The surface covered by the binder, an antibody Fv, comprised helices, adjoining loops and the edge of a sheet in a bacterial Large polyvalent protein-associated domain-containing protein. All structures and binding effects described here came from computation, not measurement.

Target sequence: MFGAYKTKANKITGITWAEIGKKAMMHFKIIAARTKRRPYVRSAYFRKEKIFLELFWHHLYEKQNVRDKARRAKYFLCAIELIEHSRIAPTVKENPNRHGEMLYRFFGTAANGDAFVVQIKEVKRTGEKWLMSVFPKE

Starting Fv: VH: EVQLVQSGAEVKKPGSSVKVSCKASGYTFDDYDAHWVRQAPGQGLEWIGEIDDELGITKYNQKFKDRATLTVDKSTSTAYMELSSLRSEDTAVYYCARTYIEIFLRVFGVWGQGTLVTVSS VL: DIQMTQSPSSVSASVGDRVTITCKASQSINTFLAWYQQKPGKSPKLLIYKAKTLASGVPSRFSDSGSGTDFTLTISSLQPEDFATYFCQQYLSLPLTFGGGTKVEIK

Predicted complex (target, then binder):
């Protein structure tokens, strides 16, 4: 059983995807303002390495189910806090769908107790890391 | 229907400044970024910068950082691009462009009609 | 800066022809690519984003393939209204950068 990082952040509030997505995007824009070329945050677990954020938005926007988009977007702030502060070891595996990539799964608990997962992708050749997805743990 | 309407063509002397406006009309667009792109005659497209109309956060192409100033007036839904210290190579059509809220990425679904700025002595 | 290199710079084609245009990024941009069409005297029009998604109202004869660095725009059966200049754009990294354009002309 892997440990979970308990965030001080809670889930973003709201009912609709339009509302929740807007709030999450506003927080993202504040993070992106700190960077020159590509938005990122630095990981505590990966010793201050950059974790790029654009792929998360790309994948989230591609989802057809607005309830699924909203459900995932609610954890955006929790995911950022986890990345920046957690030193708890993730699970690691090779990406079964893409050769040359590693998948890291970090487990978190939002302030209200709801469990979530942060998945980070690494391109093995370059070491470049991306926030790939955030989702609730059922 | 959303439209971006830009101010009219301008003829400027080297060393002067130009300020181009871009007014949004139609359905309300809250929380969008305004972008500016130019195209010299017979040339490709060159991104100048962006401004977030809600937060006022700007990002500039480094090529223009010292000469370009982007602003917004949210109450009139109007974005502005000011370019100073004009040179003949700044002669171009200047476009404003906007992203849609459903497209969270820097992809331009709506463009203004363009503003020709001619810089000559 | 990520450079975007388009080829060919121009293509002569007839109505009904299949036209392909390539765009190469100087480093990986994943799928963060868009295509625009521009007719003389007009502003650009978005055709494709996310390297596969057609913008609203764009005919299905337009398609894209590729990811990473190499992308191809295809017009499966050229129509009279398709004679224009086409640009690719990366939107992964600032500054946003465009390809040099490909002019599709009547043969």
């Amino acid at each position: 059983m892997f440990g979970a990082y308990k965030t001080k952040a809670n889930k973003i509030t709201g009912i609709t995807w339009a509302e929740i997505g807007k709030k999450a995007m506003m927080h993202f824009k504040i993070i992106a303002a700190r960077t020159k070329r590509r938005p990122y945050v630095r990981s505590a677990y990966f010793r201050k390495e950059k974790i790029f954020l654009e792929l998360f938005w790309h994948h989230l926007y591609e989802k057809q189910n607005v309830r699924d988009k909203a459900r995932r977007a609610k954890y955006f702030l929790c995911a950022i806090e986890l990345i920046e502060h957690s030193r708890i070891a993730p699970t690691v595996k090779e990406n079964p769908n893409r050769h040359g990539e590693m998948l890291y799964r970090f487990f978190g608990t939002a302030a209200n107790g709801d469990a979530f997962v942060v998945q980070i992708k690494e391109v093995k050749r370059t070491g470049e890391k991306w926030l790939m997805s955030v989702f609730p743990k059922e | 229907e959303v439209q971006l309407v830009q101010s009219g063509a301008e003829v400027k002397k080297p060393g002067s400044s130009v300020k181009v406006s871009c007014k949004a009309s139609g359905y309300t667009f809250d929380d969008y970024d305004a972008h500016w792109v130019r195209q010299a005659p017979g040339q490709g497209l060159e991104w100048i910068g962006e401004i977030d109309d809600e937060l006022g956060i700007t990002k500039y192409n480094q090529k223009f950082k010292d000469r370009a100033t982007l602003t917004v007036d949210k109450s009139t839904s109007t974005a502005y691009m000011e370019l100073s210290s004009l040179r003949s190579e700044d002669t171009a059509v200047y476009y404003c462009a906007r992203t849609y809220i459903e497209i969270f990425l820097r992809v331009f679904g709506v463009w203004g009609q363009g503003t020709l700025v001619t810089v000559s002595s | 800066d990520i450079q975007m290199t388009q080829s060919p710079s121009s293509v002569s084609a007839s109505v009904g022809d299949r036209v392909t245009i390539t765009c190469k990024a100087s480093q990986s941009i994943n799928t963060f690519l868009a295509w625009y069409q521009q007719k003389p005297g007009k502003s650009p029009k978005l055709l494709i984003y996310k390297a596969k998604t057609l913008a609203s109202g764009v005919p299905s004869r337009f398609s894209d393939s590729g990811s990473g660095t190499d992308f191809t725009l295809t017009i499966s059966s050229l129509q009279p209204e398709d004679f224009a200049t086409y640009f690719c754009q990366q939107y992964l990294s600032l500054p946003l950068t465009f390809g040099g354009g490909t002019k599709v002309e009547i043969k």

Binder residues are prefixed HC (heavy chain) or LC (light chain), and unprefixed residues belong to the target. Numbering is sequential along each chain. Initially, HC D33 and HC D52 formed salt bridges with K29, HC F104 rested against M25, and LC CDR3 lay along R37 and R38. Each design was built from and compared with the reference, the best design so far.

The first design, HC I103P + LC N30R, replaced an isoleucine that grazed Y61 and an asparagine that grazed L55 and K121. For this variant, predicted affinity declined sharply. No reliable pose was obtained, so contacts could not explain the loss or assign it to either change.

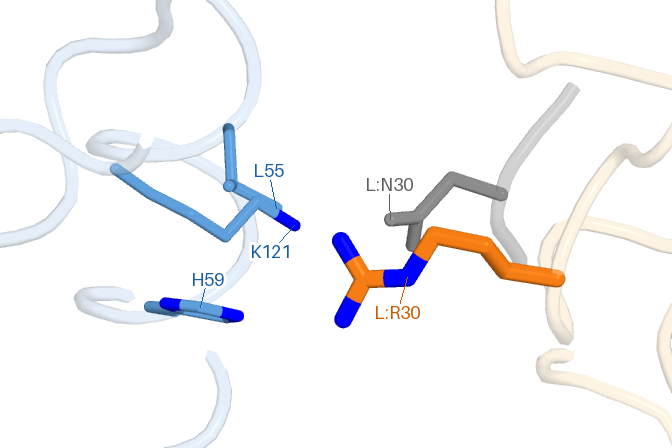
LC N30R near target L55, H59 and K121, with the old side chain gray, the new one orange and target residues blue. Dashes in these pictures mark polar contacts in a single prediction; a bond that most other predictions lack is treated as absent in the text.

In HC D30T + LC N30Y, the same asparagine was replaced along with an aspartate that had no stable target contact. Introduced into the reference, the pair produced a gain in predicted binding and was carried forward. HC T30 only brushed K22, whereas LC Y30 lay against V123, E128 and W130 and hydrogen-bonded to T126 and E128. Tyrosine's broad ring and hydroxyl probably suited this partly nonpolar, partly polar patch, although its effect was not isolated.

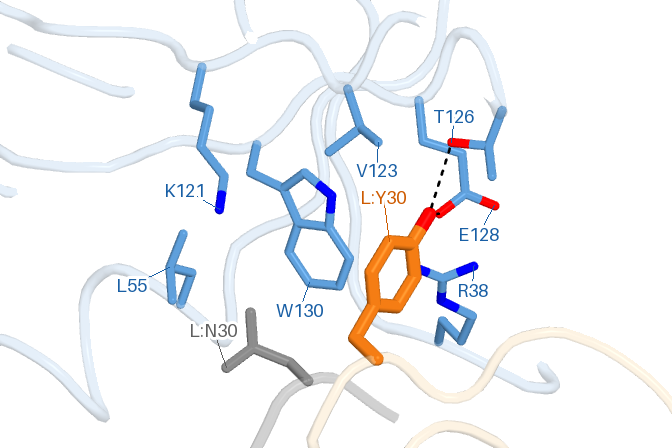
LC N30Y beside target V123, T126, E128 and W130.

Next, HC I103L + LC F32Y was examined, where the isoleucine had contacted M25 and the phenylalanine H58 and W130. Predicted binding was diminished. In a shifted pose, LC Y32 left W130 and hydrogen-bonded to E62, while HC L103 merely skimmed K29. LC Y30 lost V123 and its bond to T126, which may have outweighed the new interactions.

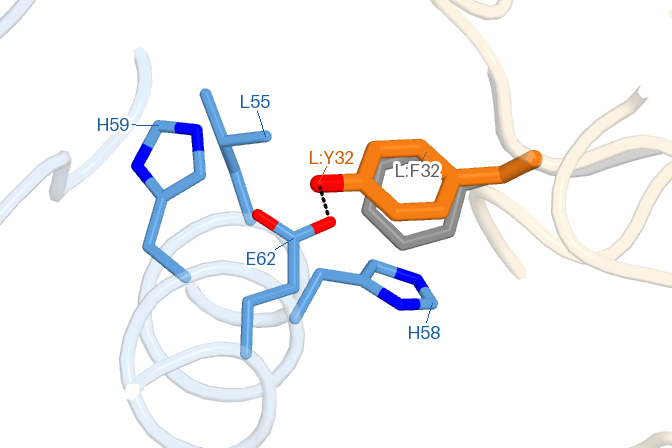
LC F32Y near target H58 and E62, with the old binder superimposed on the new pose.

HC D33Y + LC K50R altered residues that formed salt bridges with K29 and E62, respectively. Computed affinity held about steady, and the reference was kept. LC R50 preserved the bridge to E62 and added packing against H58, while HC Y33 made only glancing contact with K29 and A32. The changes may have offset each other, or both may have mattered little.

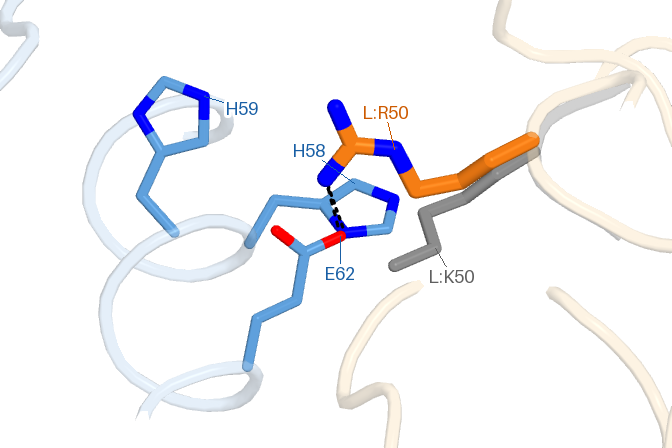
LC K50R with target H58, H59 and E62.

LC Y30R + LC L92F replaced the tyrosine on the V123, E128 and W130 patch and a leucine lying against R38 and W130. These changes produced a large loss in modelled binding. The pose moved, with LC R30 hydrogen-bonding to H59 and the backbone of LC F92 to H58. Both positions, along with LC F32, had left W130, suggesting that polar bonds were poor compensation for packing around the tryptophan.

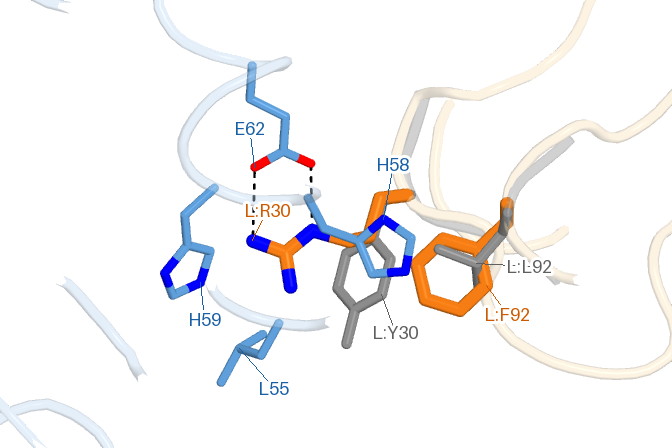
LC Y30R + LC L92F near target H58 and H59, with the old binder superimposed on the new pose.

The same two neighbors of W130 were examined with LC Y30S + LC L92F. Predicted binding was greatly diminished. LC F92 retained W130 but not R38, LC S30 made no lasting contact, and the backbone-to-backbone bond between LC L94 and R37 disappeared. Serine was presumably too short to stand in for tyrosine despite its hydroxyl, though the phenylalanine may also have contributed.

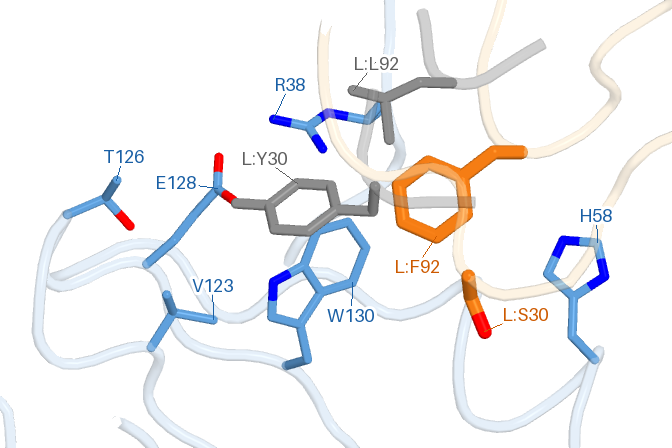
LC Y30S + LC L92F with target R38, V123, E128 and W130.

LC Y30L + LC S93G exchanged that tyrosine together with a serine resting on R38. For this variant, computed affinity fell steeply. LC L30 found no stable partner, LC G93 scarcely reached R38, and LC L94 lost its hydrogen bonds to R37. Hydrophobicity alone appeared insufficient at LC position 30, and glycine may have loosened the loop that held R37.

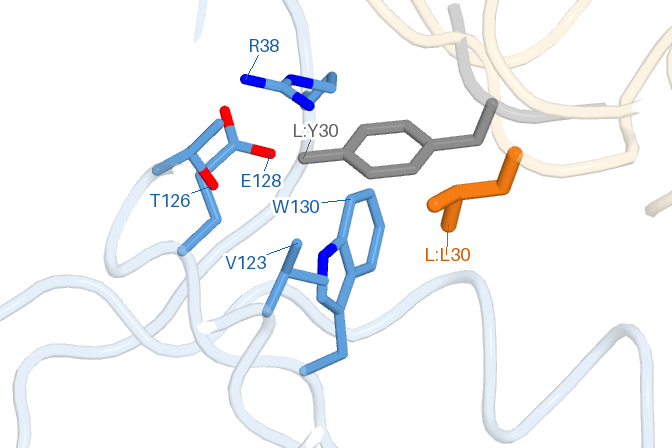
LC Y30L with target V123, T126, E128 and W130.

HC F104G + LC L92V removed a ring seated among M25, W57, H58 and Y61 and shortened the leucine on R38 and W130. In the reference, they produced a large loss in predicted binding. HC G104 only skirted M25 and Y61, and LC V92 moved to H58 as the pose shifted. Lacking a side chain, glycine probably left this largely aromatic site unfilled, but its cost could not be separated from the valine's.

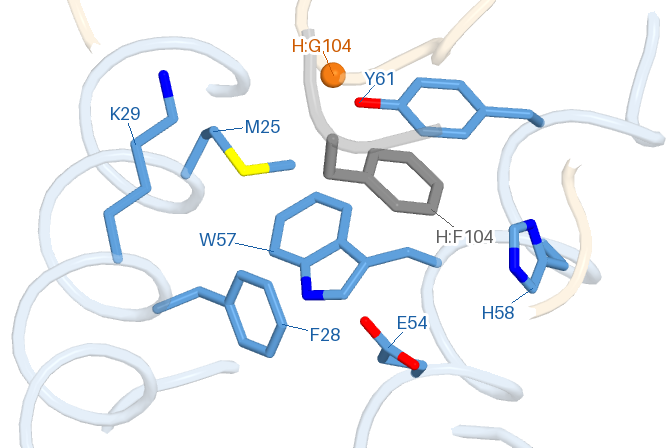
HC F104G among target M25, F28, W57, H58 and Y61.

HC L55P + HC L105H was then examined, replacing leucines that touched M26 and H58, respectively. Modelled binding was severely diminished. The complex could not be placed with confidence, leaving no contacts to interpret. A distorted loop or the loss of nonpolar packing were both possible causes.

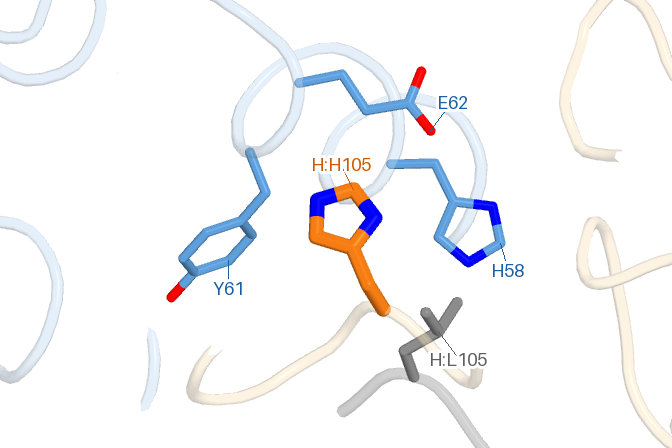
HC L105H near target H58, Y61 and E62.

HC A34M + HC D53P changed two residues without persistent target contacts. Predicted affinity improved, and this design became the reference. Neither new residue engaged the target, although HC L55 gained packing against K29 and LC Y30 against T126. Direct contacts did not explain the gain; methionine may have filled space within the domain, or proline may have steadied HC CDR2.

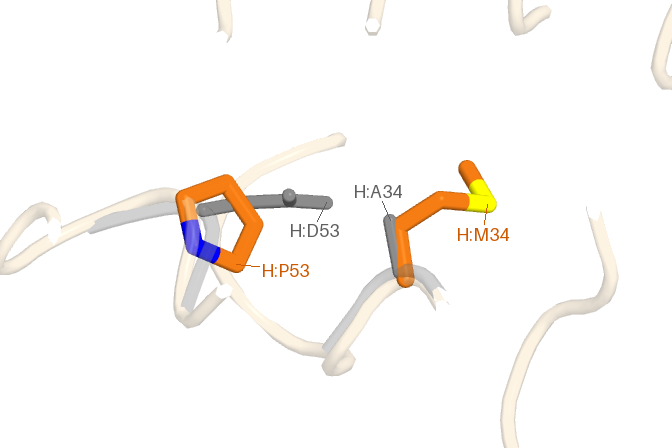
HC A34M + HC D53P, with no target residue close enough to be drawn.

HC E54G + HC I103P replaced a glutamate at the fringe of K22 and an isoleucine lying against M25 and K29. The pair produced a gain in computed binding and was carried forward. HC G54 had no stable contact, HC P103 sat against M25 and Y61, and HC E102 gained packing and a hydrogen bond with H58. Proline restricts the backbone and may have held HC CDR3 in a favorable shape. Its presence here suggested that the first design's loss arose from LC N30R or from the different sequence background.

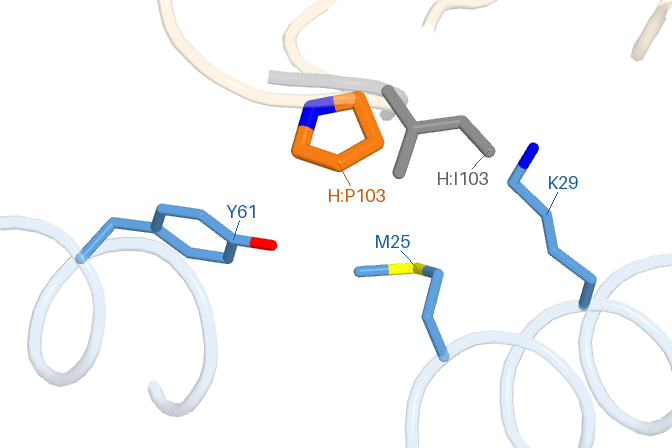
HC I103P with target M25, K29 and Y61.

In HC I57W + LC F32I, the residues examined were an isoleucine against K29 and A33 and a phenylalanine against W130. Predicted binding was strongly diminished. The pose shifted, placing HC W57 on K29 and I30 and LC I32 on H58, while HC L55 lost M26 and K29. The bulky tryptophan may have displaced HC CDR2 along the helix, and losing the ring contact with W130 may have added to the cost.

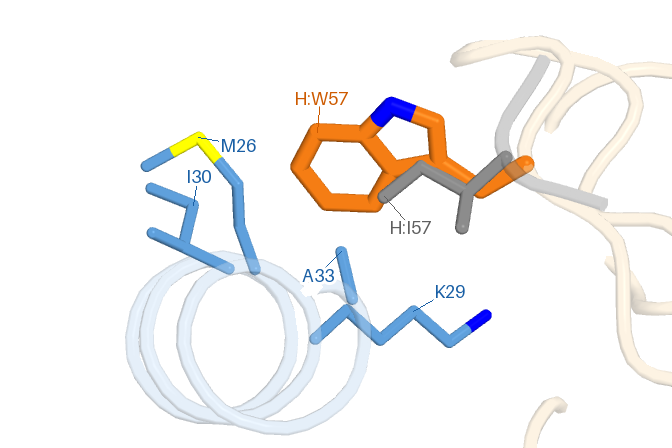
HC I57W beside target M26, K29, I30 and A33.

HC I57L + LC L92F changed the same isoleucine and the leucine adjoining R38 and W130. For this variant, modelled affinity declined. In an altered pose, HC L57 kept K29 but not A33, and LC F92 contacted H58 and W130 but not R38. Side-chain shape thus seemed to matter beyond hydrophobicity, although neither change was tested alone.

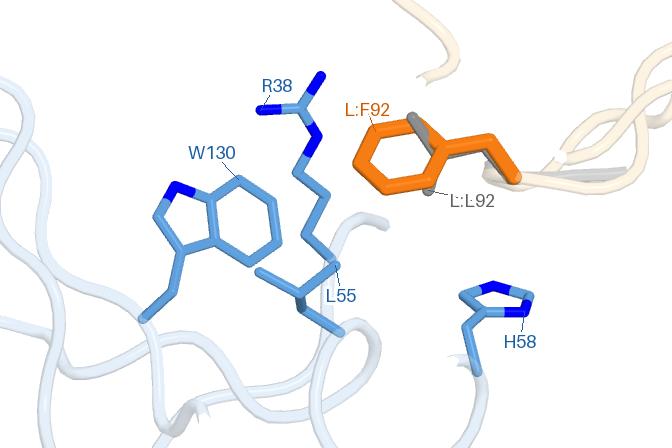
LC L92F near target R38, H58 and W130, with the old binder superimposed on the new pose.

HC L55M + HC E102M replaced a leucine on M26 and K29 and a glutamate that touched Y61 and hydrogen-bonded to H58. These produced essentially no net change in predicted binding, so the reference stood. HC M55 kept its contacts and reached I30, while HC M102 lay against H58 and Y61 without the hydrogen bond. Flexible methionines apparently preserved enough packing at both sites.

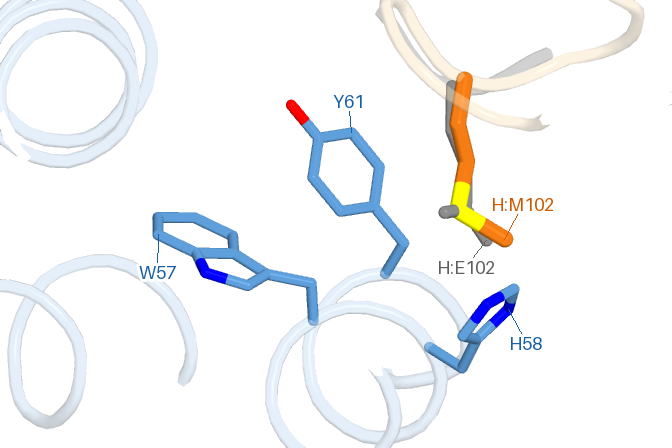
HC E102M with target W57, H58 and Y61.

The best design overall carried HC D30T + HC A34M + HC D53P + HC E54G + HC I103P + LC N30Y and was predicted to bind far better than the starting Fv.

Final Fv: VH: EVQLVQSGAEVKKPGSSVKVSCKASGYTFTDYDMHWVRQAPGQGLEWIGEIDPGLGITKYNQKFKDRATLTVDKSTSTAYMELSSLRSEDTAVYYCARTYIEPFLRVFGVWGQGTLVTVSS VL: DIQMTQSPSSVSASVGDRVTITCKASQSIYTFLAWYQQKPGKSPKLLIYKAKTLASGVPSRFSDSGSGTDFTLTISSLQPEDFATYFCQQYLSLPLTFGGGTKVEIK

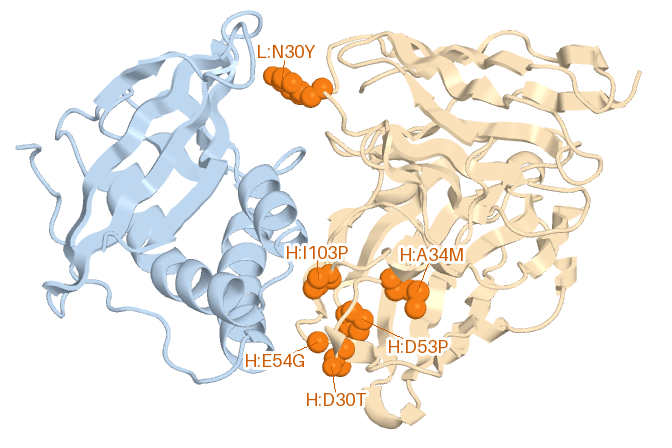
The final complex, with the target pale blue, the binder pale orange and side chains differing from the start as orange spheres.

Overall, the predictions favored aromatic anchors on two patches. Tyrosine at LC position 30 combined packing on V123 and W130 with hydrogen bonds to T126 and E128, while LC F32 and LC L92 also bordered W130. HC F104 sat among M25, F28, E54, W57 and H58, flanked by a rigid HC P103 and a nonpolar HC L105. Medium-sized aliphatic residues at HC positions 55 and 57 covered the helix from M26 to A33. Around these, HC D33 and HC D52 paired with K29, HC R106 with E54, LC K50 with E62 and LC D1 with R37, while HC K59 and LC L94 hydrogen-bonded to the target backbone.

Because changes came in pairs, single-position preferences remained inferences. The predictions tolerated methionines at HC positions 55 and 102, and HC D33Y alongside LC K50R. They disfavored designs that placed arginine, serine or leucine at LC position 30, removed the HC F104 ring, replaced LC F32, LC L92 or HC I57, or combined HC L55P with HC L105H. Every design that shifted the pose was predicted to bind less well, despite the new contacts it made.